Substitutions in a nanobody against a Legionellaceae methyltransferase domain protein

The surface this nanobody covers consists of an N-terminal helix, an exposed β-strand with its neighbouring loops, and part of the C-terminal tail. It belongs to a methyltransferase type 11 domain-containing protein from Legionellaceae. All structures and binding outcomes here are computed, with no experiment behind them.

Target sequence: MLIERQIRQYRALNKWFHSPLGHFTAHEFLVNLDSTMEYSYGEILLQLGNCGDNPWLKKLNYMHKWIASPFYLANKKSQIECALNQLPLERNSIDCIIAPLTLEPFGSSLSLIDEIDRLLSPMGFVILLGINPWSLWGGAMKMGLLHCYDDTKVNMRTPFNLNRIFLQRGYRQYSLSSFCYIPPVSNPTLIKKLTFLDEIGKMLWPFPSGFYCYIAQKYQLIEPSLQIKLMSKPIKNYEAPLQPI

Starting nanobody: QVQLVETGGGLVQPGGSLRLSCTASGFTFSDFSMNWVRQAPGKGLEWLSLINGEGDTTSYADSVKGRFTISRDNAKNTLYLQMNSLQPDDTAVYFCARSSAIIYGDRKAYFDHWGQGTQVTVSS

In silico complex, binder last:
């Protein structure tokens, strides 16, 4: 995927997380994470894409938290400005990768998932926030009503399809949870009223949830002496030849 | 087909000023962070300055902060470096470089395309 398209879509996603729906989604994702679970602890965490204020990162107790983004993020000290599917990081160097709504712009391409698999250390965790394509949110996304990817077509994967892709790469599903049963409305007052119905509707509501949180662990078979670098050398890109001195 | 062409180098006396230009082609200029890097005779590469794609965020190496000003004109696909209060230590080949990746916490940058460079000589 061309870097110019990534810049547009991920800038739009970042802006969307500051909207009323985006704030609601961020809060629901935050509540869905459990700070006492194994996936919430480690050395190096990498988030793919910036999502507003990233409130869920406070629940993740990692020593070093980095954000990769195809565009520059003001006031973010630990960031990597780069195409998300070509990160300058060594394989097996990251303990947790979090992708909050950041897989969808890549569509049917597996390049970002393969980059996640390359970077993730043995026994590391991937945390994915996804849109359920069969939900009211999935329908609104297809109709261009959410505006969270610069109205560009995206490909939403079901949690079943996503789990199959990771199972084929040797991952084990750690958890799968679903949330956000309200319709995607923009009015903050209406969101608050519908949130009450969301708590009731979990037991009686016939529609699929809008979002899911998929957590998987990378299993490594028989690794008696694998060395894992806590901070790796960047992968050098080819520099243009310079004139000799 | 990405091309970067530096111009504006030359000989200048200590305390003088120069303005370097870099004309870009073959890519969407406004999408990329751009950099100035220099190489003094017999020395390695020294990163000088960075400007983001929109031009509203800049960063400078301590060695040039306050004397050099990076700017860009996205309508003309041109990157600029205004160099003031030049000293003999500023003598180098100056390169315009497009970032492919920047790790801000470690101050590491990765460049995928460079210009040919322009010589700046500061001497009396």
């Amino acid at each position: 995927m061309l870097i110019e398209r990534q810049i547009r879509q991920y800038r739009a996603l970042n802006k969307w997380f500051h909207s009323p729906l985006g704030h609601f989604t961020a809060h629901e994702f935050l509540v869905n994470l459990d700070s006492t679970m194994e996936y919430s602890y480690g050395e190096i965490l990498l988030q793919l894409g910036n999502c507003g204020d990233n409130p869920w990162l406070k629940k993740l107790n990692y020593m070093h938290k980095w954000i990769a983004s195809p565009f520059y993020l003001a006031n973010k000290k630990s960031q990597i400005e780069c195409a998300l599917n070509q990160l300058p990081l060594e394989r097996n160097s990251i303990d947790c990768i979090i992708a909050p709504l950041t897989l969808e712009p890549f569509g049917s391409s597996l390049s970002l998932i393969d980059e996640i698999d390359r970077l993730l250390s043995p026994m590391g965790f991937v945390i994915l926030l996804g849109i359920n394509p069969w939900s009211l949110w999935g329908g609104a996304m297809k109709m261009g009503l959410l505006h969270c990817y610069d109205d560009t077509k995206v490909n939403m994967r079901t949690p079943f399809n996503l789990n199959r892709i990771f199972l084929q790469r040797g991952y084990r599903q750690y958890s799968l949870s679903s949330f956000c049963y309200i319709p995607p409305v923009s009015n903050p007052t209406l969101i608050k009223k519908l949130t009450f119905l969301d708590e009731i509707g979990k037991m009686l509501w016939p529609f699929p949830s809008g979002f899911y949180c998929y957590i998987a662990q990378k299993y490594q078979l028989i690794e008696p002496s694998l060395q894992i670098k806590l901070m790796s050398k960047p992968i050098k890109n080819y520099e243009a030849p310079l004139q000799p001195i | 087909q990405v091309q970067l062409v530096e111009t504006g180098g030359g000989l200048v006396q200590p305390g003088g000023s120069l303005r370097l230009s870099c004309t870009a082609s073959g890519f969407t200029f406004s999408d990329f962070s751009m950099n100035w890097v220099r190489q003094a005779p017999g020395k390695g590469l020294e990163w000088l300055s960075l400007i983001n794609g929109e031009g509203d965020t800049t960063s400078y190496a301590d060695s040039v902060k306050g004397r050099f000003t990076i700017s860009r004109d996205n309508a003309k696909n041109t990157l600029y470096l205004q160099m003031n209060s030049l000293q003999p230590d500023d003598t180098a080949v100056y390169f315009c470089a497009r970032s492919s990746a920047i790790i801000y916490g470690d101050r590491k940058a990765y460049f995928d395309h460079w210009g040919q460079g322009t010589q700046v000589t500061v001497s009396s």

Numbering runs sequentially along each chain, without an antibody scheme. Initially, the binder's CDR1 meets the helix, CDR2 rests on target Tyr72, and CDR3 pairs backbone to backbone with target Gln79 and Glu81. Each trial alters the parent sequence, meaning the best binder design so far.

Trial 1. Y110A removes a CDR3 ring that lies against target Pro88. The substitution makes the nanobody bind better in the prediction and is kept. Ala110 only grazes target Leu242, but the binder repositions: its Trp47 and Arg107 reach target Ile245, with Arg107 forming a backbone hydrogen bond. The smaller residue probably lets the tail settle against the binder.

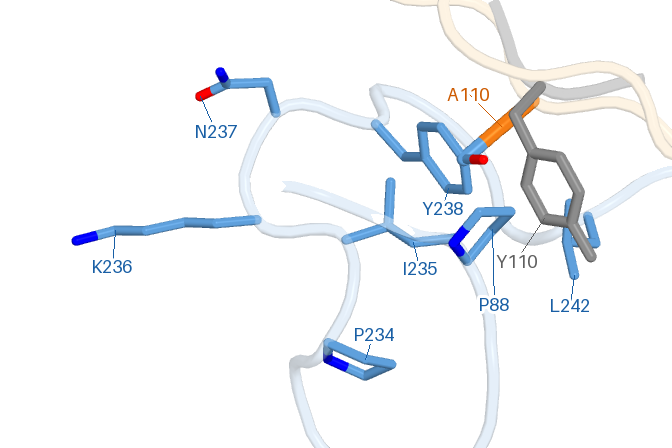
Y110A near target Pro88, Tyr238 and Leu242, with the old side chain gray, the new one orange and target residues blue. Here and below, any dashes link polar atoms that lie close in one sampled model; the text goes by what most predictions agree on, which may be fewer bonds.

Trial 2. D106N neutralizes a CDR3 aspartate that just brushes target Trp66. With D106N, the binder is predicted to rank far below the parent sequence. No reliable binding arrangement emerges, and the slight original contact does not explain so large a loss.

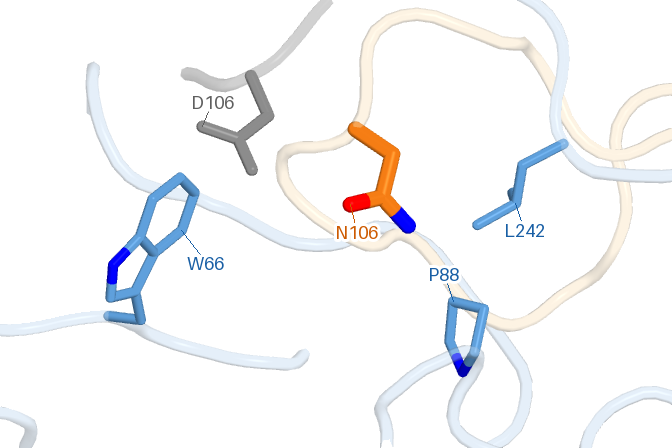
D106N laid onto the earlier design's pose, with target Trp66, Pro88 and Leu242.

Trial 3. N52Y enlarges a CDR2 residue resting on target Tyr72. The resulting binder is a far weaker predicted hit than the parent sequence. It cannot be placed with confidence, perhaps because a ring does not fit where the compact amide sits.

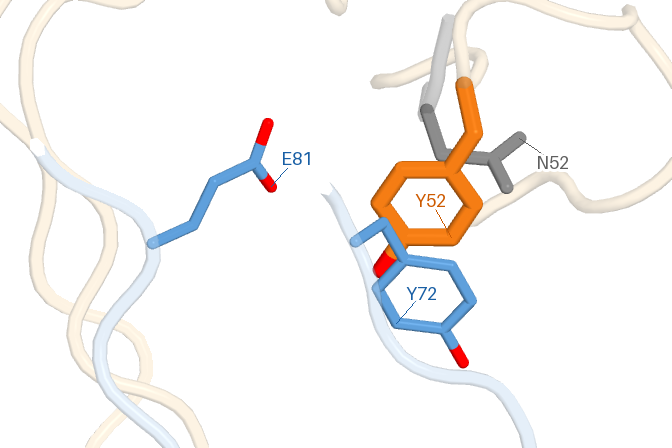
N52Y with target Tyr72 and Glu81.

Trial 4. F27Y/D106Y/R107V changes two marginal contacts, binder Phe27 by target Glu4 and binder Asp106 by target Trp66, along with the arginine holding target Ile245. If these are introduced, the computed verdict is severe impairment. The complex is left uncertain. Disturbing the grip on the tail is plausible, but the three effects cannot be separated.

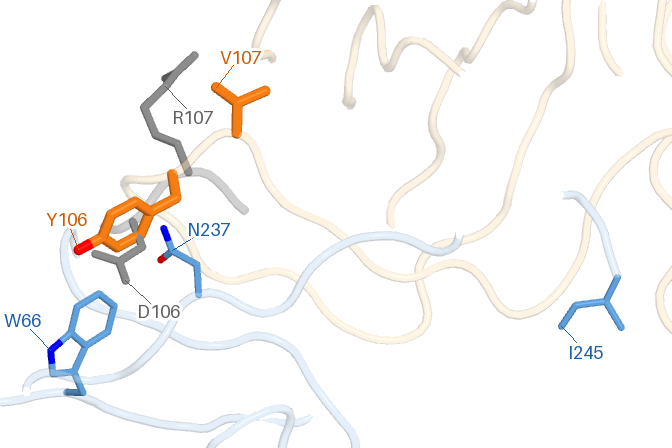
D106Y and R107V with target Trp66, Asn237 and Ile245.

Trial 5. A109F replaces a CDR3 alanine that bonds to the backbone of target Gln243 and nestles against target Ile245. This makes predicted binding far worse. The binder moves, Phe109 merely skims target Lys236 and Tyr238, and binder Trp47 and Arg107 lose target Ile245. The ring seems to crowd out the tail.

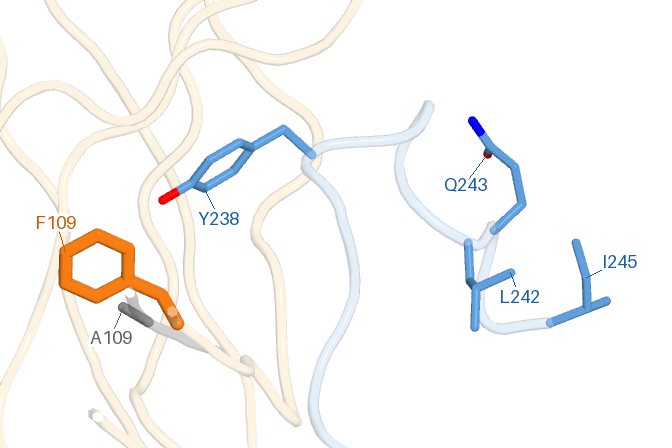
A109F with target Tyr238, Leu242, Gln243 and Ile245.

Trial 6. Y104V shortens a CDR3 tyrosine that contacts target Tyr72 and Gln79, pairs with the latter's backbone and hydrogen-bonds to target Glu81. With valine, the modelled binder ranks far below the parent sequence. The backbone pairing and both packing partners remain, but the Glu81 bond disappears, a likely cause of the drop. Elsewhere, binder Leu50 gains target Tyr72 and binder Phe111 loses target Gln243.

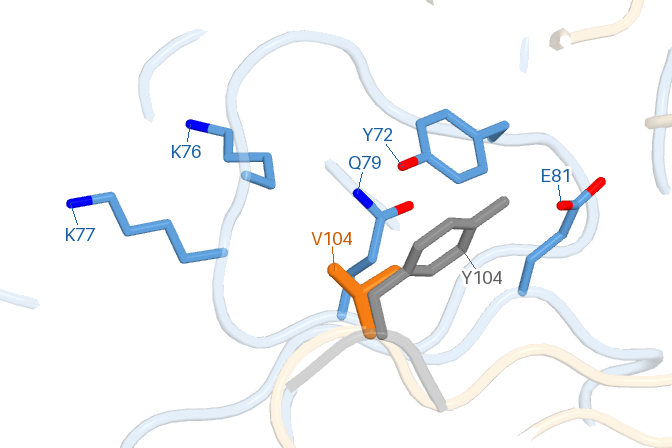
Y104V with target Tyr72, Gln79 and Glu81.

Trial 7. R107Q replaces the CDR3 arginine that lies along target Ile245 and bonds to its backbone. The glutamine variant is a weaker predicted hit. Gln107 keeps no consistent target contact. Ile245 ends the target chain shown, so arginine's reach and positive charge may suit its terminal carboxylate.

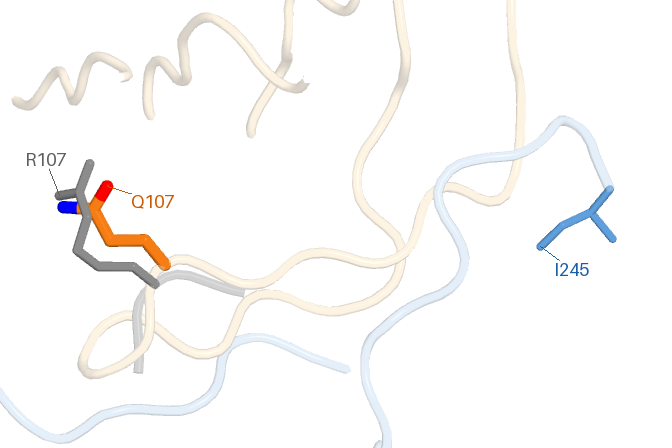
R107Q with target Ile245.

Trial 8. D31Y/D106N/K108E alters a CDR1 aspartate on target Ile7, the aspartate grazing target Trp66, and a CDR3 lysine on target Leu242. The computed verdict is a large improvement, and all three enter the parent sequence. Tyr31 spreads across target Glu4, Ile7 and Arg8, while Asn106 and Glu108 keep their predecessors' contacts. Binder Thr28 gains hydrogen bonds to target Glu4, and binder Ile103 reaches target Leu242. Fuller coverage of the helix may help, though no substitution is isolated. D106N, damaging alone, is at least tolerated in this company.

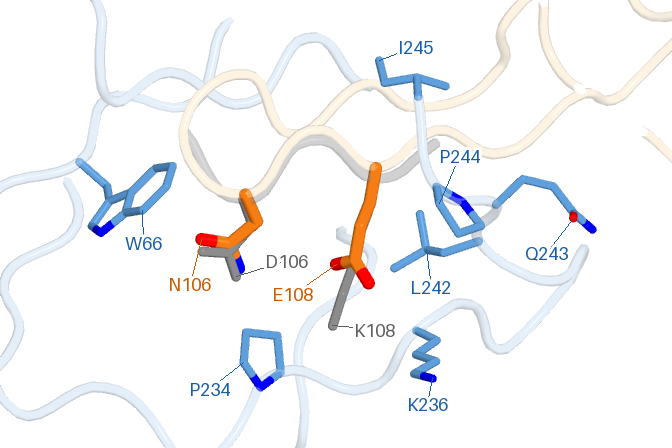
K108E and D106N with target Trp66, Lys236 and Leu242 through Ile245.

Trial 9. T57F swaps a CDR2 threonine touching target Tyr72 for an aromatic residue. The nanobody is predicted to bind better, so Phe57 is carried forward. Its partner is still Tyr72, and the phenyl ring presumably offers that tyrosine a broader surface.

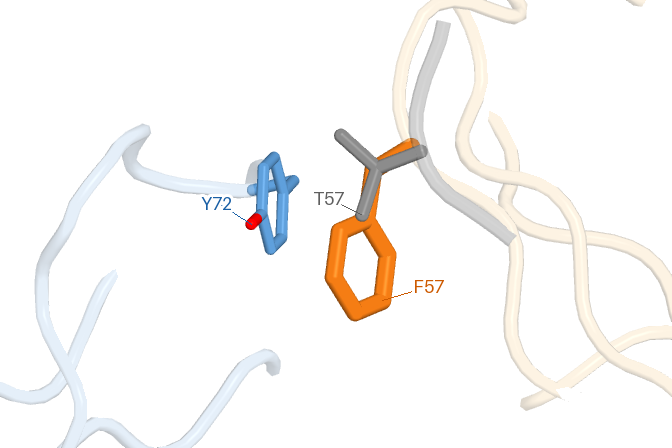
T57F with target Tyr72.

Trial 10. S33H replaces the CDR1 serine that hydrogen-bonds to target Glu81. With S33H, the binder is expected to rank far below the parent sequence. No dependable complex is found. Histidine can also donate a hydrogen bond, but is probably too bulky to do so here.

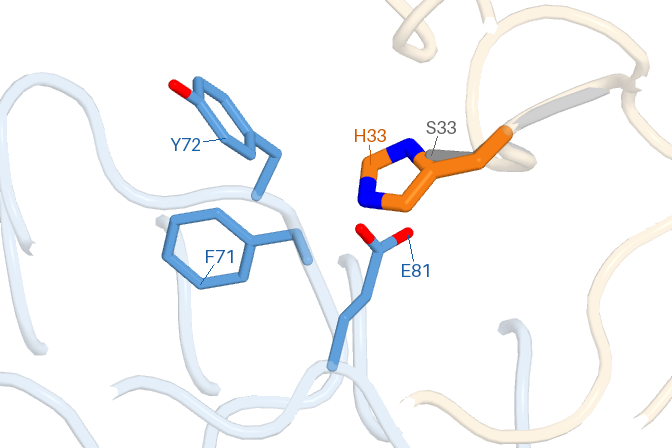
S33H overlaid on the earlier design's pose, with target Phe71, Tyr72 and Glu81.

Trial 11. I102V/A109V/A110L changes three CDR3 residues: Ile102 pairs with and leans on target Glu81, Ala109 holds target Gln243 and Ile245, and Ala110 skims target Pro241 and Leu242. This binder is a much weaker predicted hit. Val102 retains only the backbone bond, Val109 has no stable contact, and Leu110 meets target Pro88. The binder shifts, losing the Gly105 bond to target Lys77, plus the Trp47 contact and Arg107 backbone bond to target Ile245. Bulk at 109 and 110 may displace the tail, consistent with trials 1 and 5, though I102V could contribute.

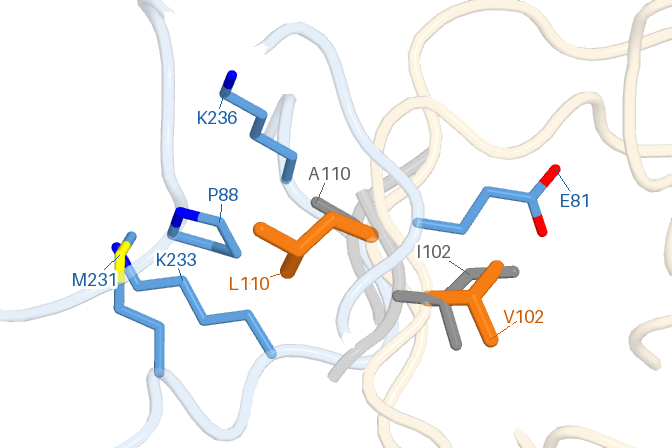
I102V and A110L, with the old binder laid onto the new pose, near target Glu81, Pro88 and Met231.

Trial 12. F32V/F57L/E108K replaces the rings on target Ile3 and Glu4 (Phe32) and target Tyr72 (Phe57), and restores lysine beside target Leu242. If these go in together, the predicted verdict is heavy impairment. The binder's placement becomes unreliable. Lost aromatic surface, the charge reversal, or both could be responsible.

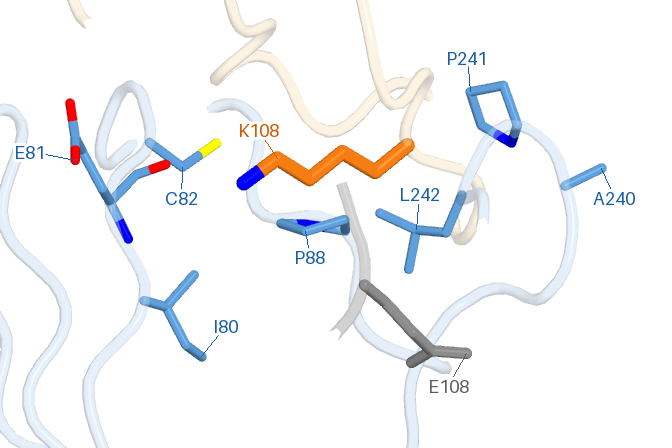
E108K laid onto the earlier design's pose, with target Pro88, Pro241 and Leu242 among the residues drawn.

Trial 13. S30R changes a CDR1 serine in glancing contact with target Arg11. It makes modelled binding far worse. No convincing arrangement results. Repulsion between the arginines is conceivable, but the contacts do not establish a cause.

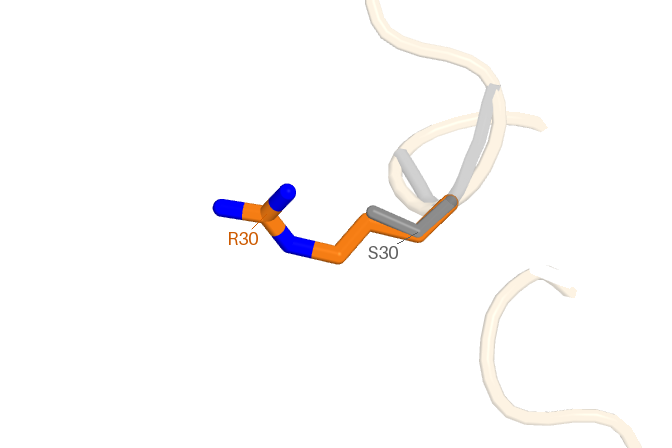
S30R overlaid on the earlier design's pose, with no target residue close enough to draw.

Trial 14. Y104L replaces the tyrosine bridging target Tyr72, Gln79 and Glu81. With leucine, the binder ranks far below the parent sequence in predicted binding. It sits differently, keeping the Tyr72 and Gln79 contacts but lacking the Glu81 hydrogen bond. As with valine, hydrophobic packing apparently cannot replace the ring and its hydroxyl.

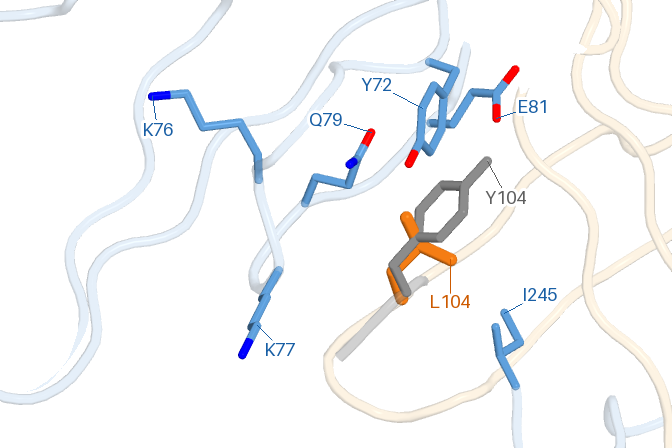
Y104L with target Tyr72, Gln79, Glu81 and Ile245.

The best design carries D31Y/T57F/D106N/K108E/Y110A. It is predicted to bind far better than the start, with a confidently modelled interface.

Final sequence: QVQLVETGGGLVQPGGSLRLSCTASGFTFSYFSMNWVRQAPGKGLEWLSLINGEGDFTSYADSVKGRFTISRDNAKNTLYLQMNSLQPDDTAVYFCARSSAIIYGNREAAFDHWGQGTQVTVSS

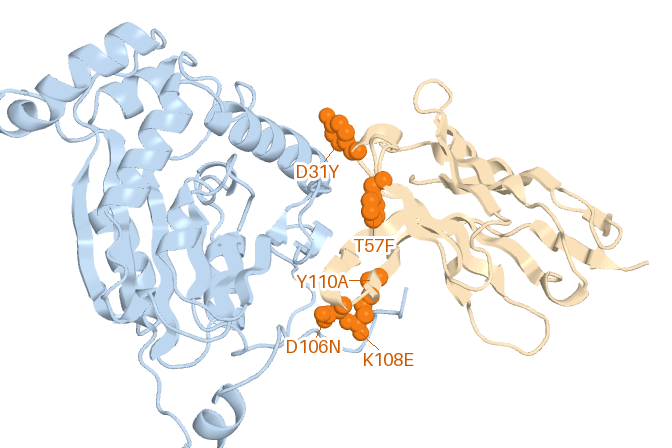
The whole final complex, with the target pale blue, the binder pale orange and side chains that differ from the start as orange spheres.

For this target, the predictions favor a CDR3 that pairs with the exposed strand through Ile102 and Tyr104, with Ile103 against the hydrophobic patch of target Trp66, Ile80 and Pro88. Target Glu81 appears to want hydroxyl partners: tyrosine at binder position 104 and a small serine at 33. On the flanks, the favored binder has aromatics at 31 and 32 over the helix, and phenylalanine at 57 with compact asparagine at 52 against target Tyr72. The tail is held best with arginine at 107 and alanines at 109 and 110.

The predictions argue against bulk at binder positions 33, 52, 109 and 110, aliphatic replacements at 104, and arginine at 30. Asn106 is supported only together with Tyr31 and Glu108.